# Design review: a minibinder against a MobC family relaxosome protein

Target, a MobC family plasmid mobilization relaxosome protein from an unclassified Symploca: MTRKTKRSNHIHIRLSDSEYNQIQTKAEQLGISMSEFVRRAAFRRELPQPLPQINLDAYSELGQIKLELNRMGINLNQIAKACNSSVQLGEPVVVNRGLLESNQNLISQTQQQITVLASAITNLKFEPAIVQSAASFGAIT

Starting design, a minibinder of 76 residues: MKKVLAVILFLLFQPVKELYKNQKELFKEDGNDPDIKSIIKSIKSIARRILNIMEKFGKDDPESKKIVKKKEKSID

Modelled complex:
């Protein structure tokens, strides 16, 4: 097995406020970090296609939902560990273990569905360019 | 595309609604635990965000607005 190449080097670039804001905005519109944007531009890698604004808004909300689900999952795991410790000590369990496990499964199901939805949103075609091309093609034939 | 998105949003809302129902049973004996209160708050926040997505995609559709308002009531 080969190790993945480490990124251990840095470059420092001084930018005007305008240049910084432009790079930040472009990276945000493409859904990548500023560092990744600069690297892809420098090595002529293909950039992700821009998403329509409504898809960007939905993608942002899904990201926030994913973060909230992760936090809830951590909290439920901590409750589950406390319940396991109480059982080992012979202490009463305050929380219904079956509902706790059901909620953990529902969280996992929802996170998987979010991944599917986020992928579907990023695969939508660039609508204005496609409409323009279809109209031009129809006029020729 | 609207049909696929509506199905996926319905699928997202169902487990969140079930989580909300389950929290009532989880908290019958200890509703004051801060971790439990935090979970309730997170469930409501997630439901609200799903409704925000539904509103954005159904902004020009009166039927979608009715569906969003009904689901808002279901989460108090």

The site was a long, mostly helical surface. Binder helix 1 lay along the target from N96 to L124, and binder helix 2 followed it from I79 back to I54. Both stretches offered aliphatic side chains mixed with polar ones, such as target E61, E68, S102 and N103.

All structures and binding effects described here were computed, not measured.

## 1. I53→Y

The first variant carried I53→Y, and its predicted binding worsened. In helix 2, binder I53 had rested against target A58, E61 and L62. The tyrosine variant could not be placed reliably on the target, so its contacts were unknown. A long aromatic ring with a hydroxyl may have been too much for a space suited to a compact aliphatic group. The starting design was retained.

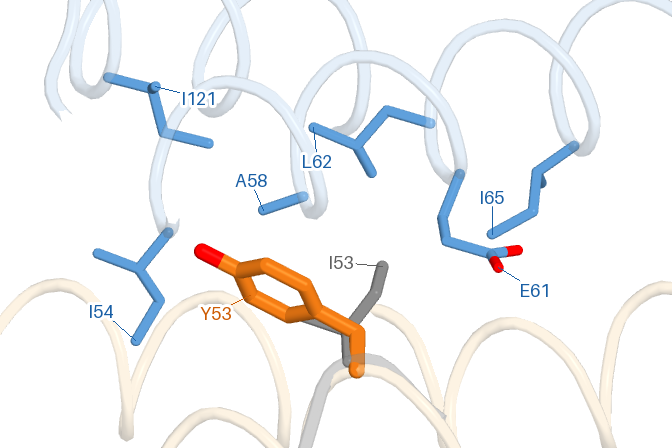
I53→Y overlaid on the earlier design's pose near target A58, E61 and L62, with the old side chain gray, the new one orange and target residues blue. Only one of the repeated predictions is pictured each time, with dashes for its possible hydrogen bonds; the discussion ignores those that don't recur across predictions.

## 2. S42→E

For S42→E, the model indicated essentially unaltered binding. Binder S42, in helix 2, had formed a hydrogen bond with target E68. Glutamate instead made a salt bridge with target R71 and a hydrogen bond to the backbone of target M72, while binder I39 lost contact with target L76. The new interactions seemed only to repay those given up, and the substitution was not kept.

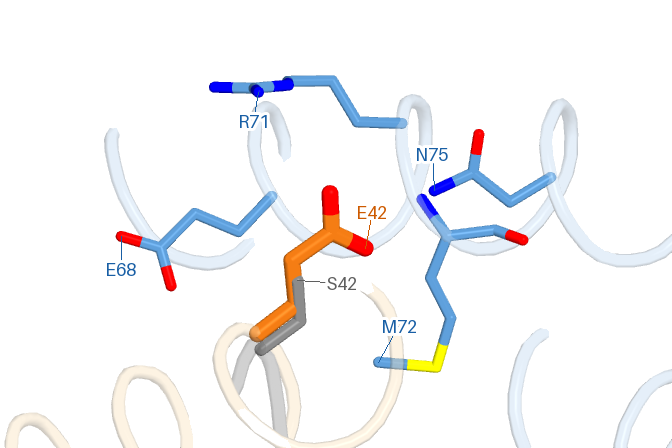
S42→E beside target E68, R71, M72 and N75.

## 3. I39→F

I39→F left the binder neither more nor less potent in predicted binding. At this helix 2 position, isoleucine had touched target M72, N75 and L76. Phenylalanine kept M72 and L76 but exchanged N75 for target N103, and binder S42 gained contact with target M72. The patch apparently had room for a ring without rewarding it, so isoleucine stayed.

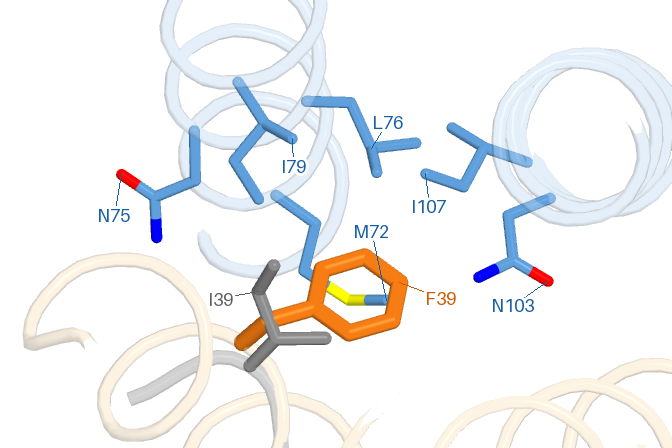
I39→F among target M72, N75, L76 and N103.

## 4. P15→L

Next came P15→L, with which predicted binding held. Binder P15, within helix 1, had lain against target L106, whereas leucine met target Q109 and T110. Elsewhere, binder N22 lost contact with target L99, and binder F57 with target I54. Proline often bends a helix, so its removal may have shifted the fit at a distance. The substitution was not carried forward.

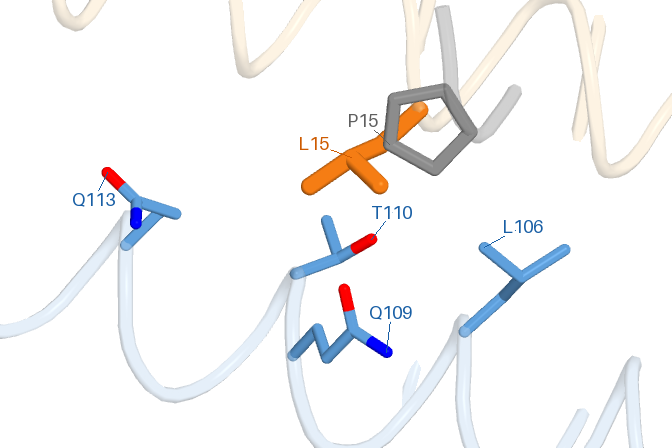
P15→L near target L106, Q109, T110 and Q113.

## 5. L12→A

Modelling of L12→A showed about the same binding. In helix 1, binder L12 had sat against target Q113 and I114, while alanine only grazed target T110 and Q113. Removing that much hydrophobic surface often carries a cost, and the contacts did not explain why it was tolerated here. Leucine remained.

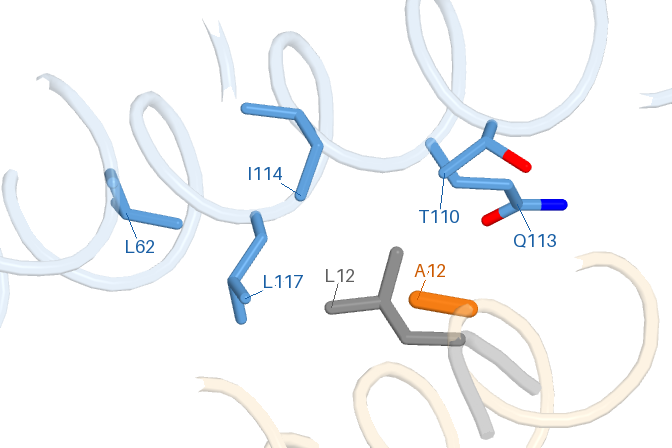
L12→A facing target T110, Q113, I114 and L117.

## 6. L5→I and L26→Y

Together, L5→I and L26→Y made little difference to computed binding. Both lay in helix 1. Binder position 5 stayed peripheral, brushing target L117 as leucine and both L117 and I121 as isoleucine. Binder L26 had contacted target N96, L99 and L100; tyrosine traded L100 for V95 and added a hydrogen bond to the N96 backbone.

Binder L12 also lost target Q113, and binder N22 lost target L99. Gains and losses may have cancelled, and neither substitution was kept.

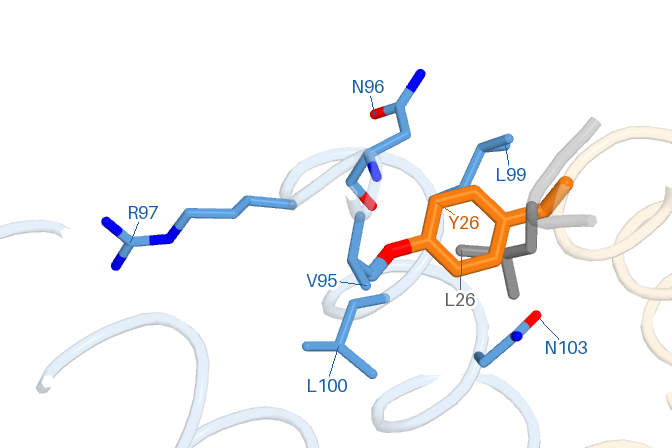
L26→Y beside target V95, N96, L99 and L100.

## 7. F57→Y

In the case of F57→Y, predicted binding improved. Binder F57, in helix 2, had leaned on target I54 and A58. Tyrosine preserved those contacts and added a hydrogen bond to target N55, although binder L12 lost target Q113. The likely benefit was that the ring still covered the hydrophobic patch while its hydroxyl could reach a polar neighbor. This variant became the best design so far.

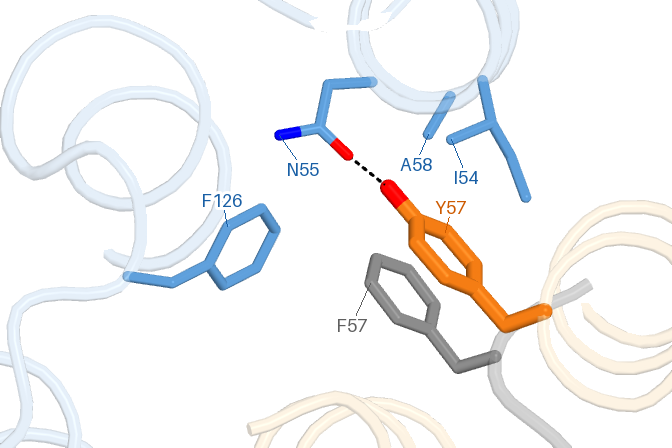
F57→Y with target I54, N55, A58 and F126.

## 8. P15→L with Y57 in place

The prediction for P15→L, now on the Y57 design, was severely impaired binding. Binder P15 had made only light contact with target L106, T110 and Q113, and the leucine variant yielded no dependable bound structure. Proline may have mattered more for helix shape than for direct contact, though the contacts did not explain why the same substitution had been tolerated in variant 4. Proline was retained.

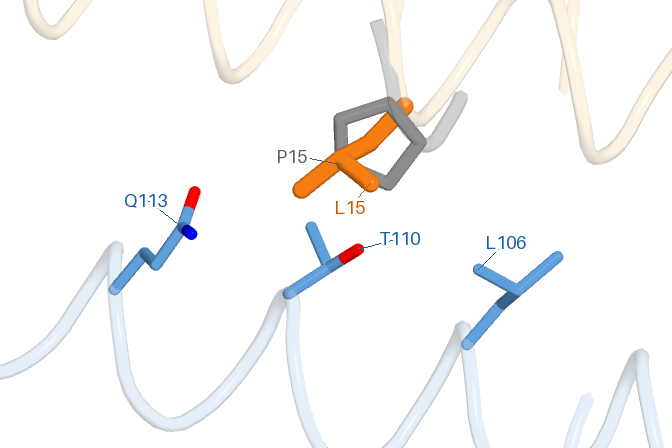
P15→L near target L106, T110 and Q113.

## 9. S42→N and Y57→M

S42→N with Y57→M rendered the binder less potent in predicted binding. Binder S42 had skimmed target E68 and M72, and asparagine remained just as loosely engaged while extending toward target R71 and N75. At binder position 57, methionine kept target I54 but gave up A58 and the hydrogen bond to N55. That loss was a plausible cause, but this variant alone could not separate the substitutions. Both were dropped.

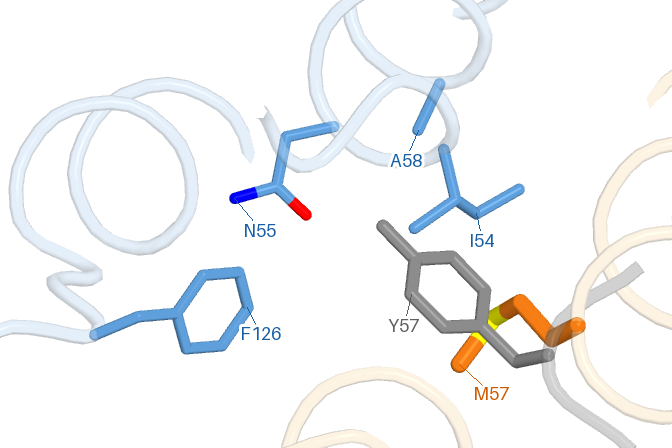
Y57→M beside target I54, N55 and A58.

## 10. P15→S and Q23→L

This variant combined P15→S and Q23→L in helix 1, and modelled binding worsened. Serine replaced proline's glancing contacts with a hydrogen bond to target Q113. Binder Q23 had lightly touched target L76 and N103, and leucine settled more closely against N103.

The added contacts did not account for the decline. An altered helix shape, or a nonpolar group beside the target's amide, could have been responsible. Neither substitution was kept.

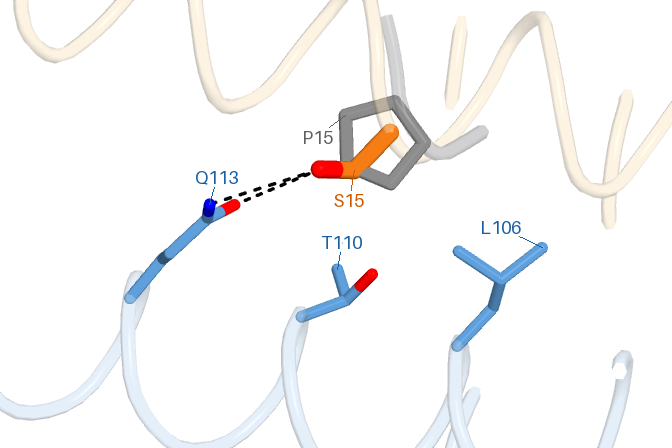
P15→S facing target L106, T110 and Q113.

## 11. L19→H

For L19→H, the model returned greatly impaired binding. Binder L19, in helix 1, had nestled among target N103, L106 and I107. With histidine, no trustworthy arrangement of the complex emerged. A rigid, polar ring probably suited this largely aliphatic pocket poorly, since burying its nitrogens without hydrogen-bond partners would be costly. The substitution was discarded.

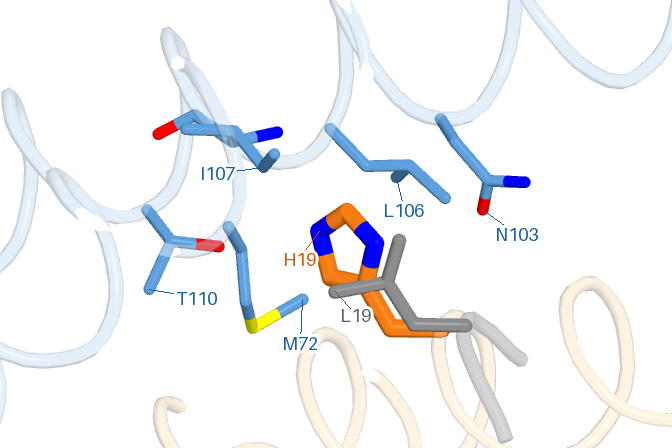
L19→H among target N103, L106, I107 and T110.

## 12. S42→N

S42→N alone left the binder about as potent in predicted binding. Asparagine again made only faint contact with target E68, R71, M72 and N75, where serine had brushed E68 and M72. Binder L12 lost contact with target T110. The substitution was not kept, but its neutrality pointed to Y57→M as the likely liability in variant 9.

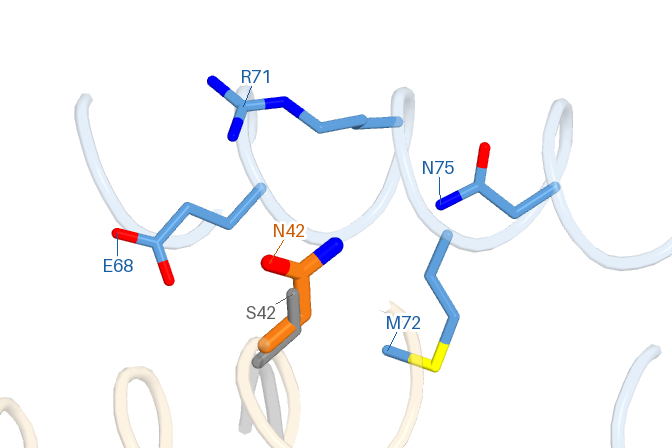
S42→N near target E68, R71, M72 and N75.

## 13. L26→Y

When L26→Y was made by itself, computed binding worsened. Binder L26 had by then been touching target V95, N96 and L99. Tyrosine kept V95 and L99 but lost N96, and the backbone hydrogen bond of variant 6 did not appear. Binder L11 gained target F137, while binder L9 lost target L117. The ring may have fitted less easily beside the target loop in this background, and leucine stayed.

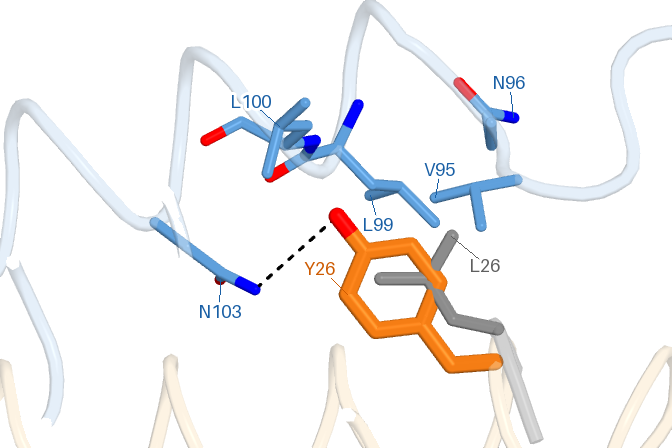
L26→Y alongside target V95, N96, L99 and L100.

## 14. L19→M

The model's result for L19→M was greatly improved binding. Methionine retained leucine's contacts with target N103, L106 and I107 and also reached T110, while its backbone formed a hydrogen bond to target N103. Binder Q23 gained a hydrogen bond to that same residue, binder L12 regained target Q113, and binder L26 lost target V95.

Unlike histidine, methionine is nonpolar and flexible, and it is longer than leucine. It plausibly filled the pocket in a way that let neighboring polar groups align. This variant became the best design so far, carrying M19 and Y57.

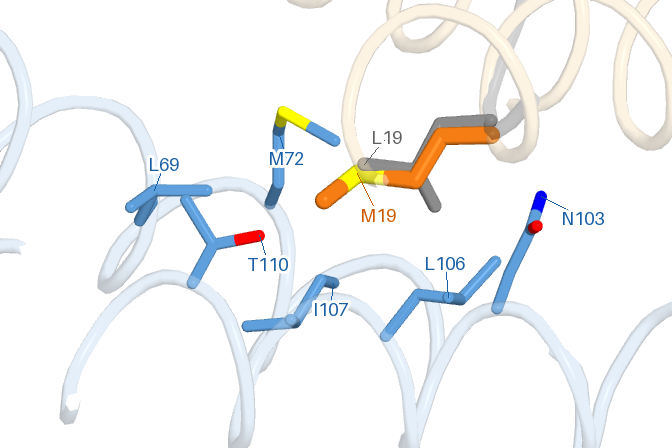
L19→M among target L69, M72, N103, L106, I107 and T110.

## 15. L12→W

L12→W rendered the binder far less potent in predicted binding. Binder L12 had been seated against target Q113 and I114, and the tryptophan variant had no reliable placement. Given the earlier tolerance of alanine, the likeliest reading was a size limit: the position could lose bulk but could not house an indole ring. Leucine was retained.

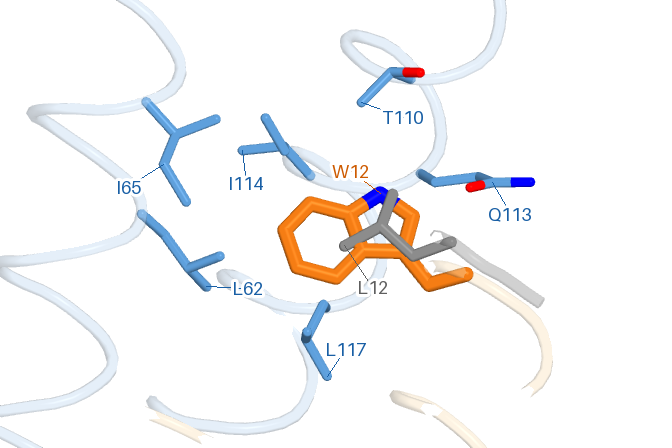
L12→W near target L62, Q113, I114 and L117.

## 16. E29→Q and A47→L

With the pair E29→Q and A47→L, predicted binding improved. Binder E29, at the end of helix 1, had only skirted target V94 and N96. Glutamine lay against target V95 and formed a hydrogen bond to the N96 backbone, perhaps because its amide could donate one where a carboxylate could not. Binder position 47, in helix 2, had no persistent target contact as either alanine or leucine.

Elsewhere, binder K3 gained target V131, and binder L11 gained target Q113 and F137. Binder I8 and L9 lost target L117, and binder L12 lost target Q113. Glutamine offered the more visible explanation, but leucine could have acted through the binder's own fold, and neither was tested alone. Both entered the best design so far.

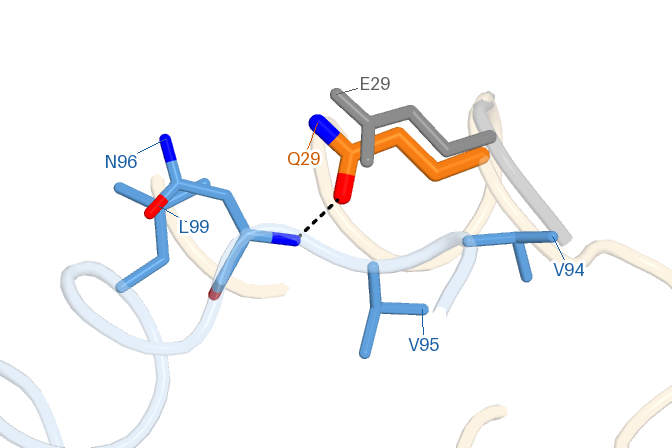
E29→Q beside target V94, V95, N96 and L99.

## 17. L26→V and D30→F

Modelling of L26→V with D30→F indicated impaired binding. Binder L26 had contacted target V95, L99 and L100, and the shorter valine no longer reached V95. In the binder loop, D30 had touched target V94, while phenylalanine covered both V94 and V95. Binder K3 lost target V131.

Valine's shorter reach and weaker helix preference may have hurt, as may the loss of an aspartate well suited to a turn. The effects were not separated, and neither substitution was kept.

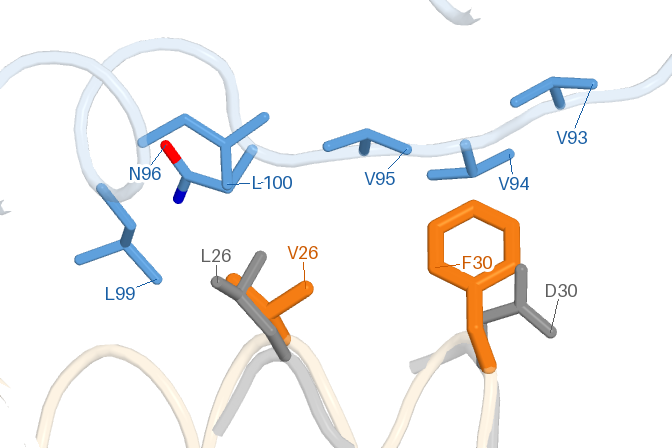
L26→V and D30→F near target V94, V95, L99 and L100.

## The resulting design and what the target favored

The best design overall was variant 16: MKKVLAVILFLLFQPVKEMYKNQKELFKQDGNDPDIKSIIKSIKSILRRILNIMEKYGKDDPESKKIVKKKEKSID

It carried L19→M, E29→Q, A47→L and F57→Y. Its predicted binding was far better than that of the starting design, and its interface was modelled with confidence.

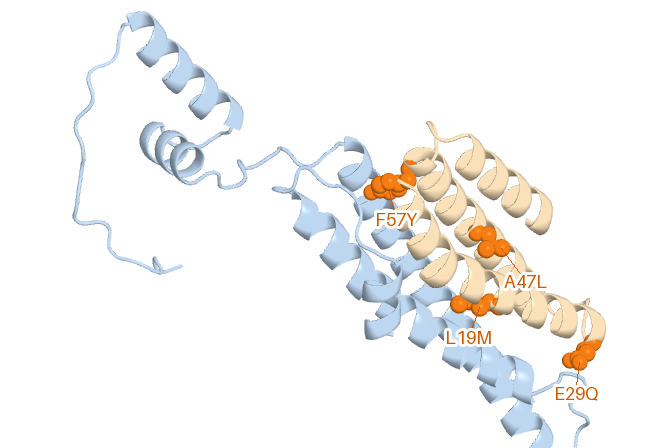
The whole final complex, with the target pale blue, the binder pale orange and the side chains that differ from the start as orange spheres.

Along helix 1, the predictions favored a flexible, nonpolar methionine at binder position 19, set among target L69, N103, L106 and I107. Beside it, the amides of binder N22 and Q23 formed hydrogen bonds to target N103. Leucine remained the safest choice at binder position 26, and glutamine at 29, favored together with leucine at 47, engaged the target loop at V95 and N96. Toward the other end, binder V7, L11 and L12 supplied hydrophobic cover for target I114, L117, A134 and F137.

Along helix 2, the predictions favored tyrosine at binder position 57, combining contact with target I54 and A58 with a hydrogen bond to N55. Binder I39, I43, I46 and I53 formed an aliphatic ridge. Binder R49 paired with target E61 and E68, and binder K56 with target D57, although those charges were never varied. Binder positions 39 and 42 accepted the single substitutions tried without benefit.

The predictions argued against large aromatics at binder positions 12 and 53, histidine at 19 and, by inference, methionine at 57. Replacing binder P15 or L26, alone or in a pair, was neutral at best. Overall, they favored modest changes that preserved the hydrophobic fit while adding a hydrogen bond at its edge.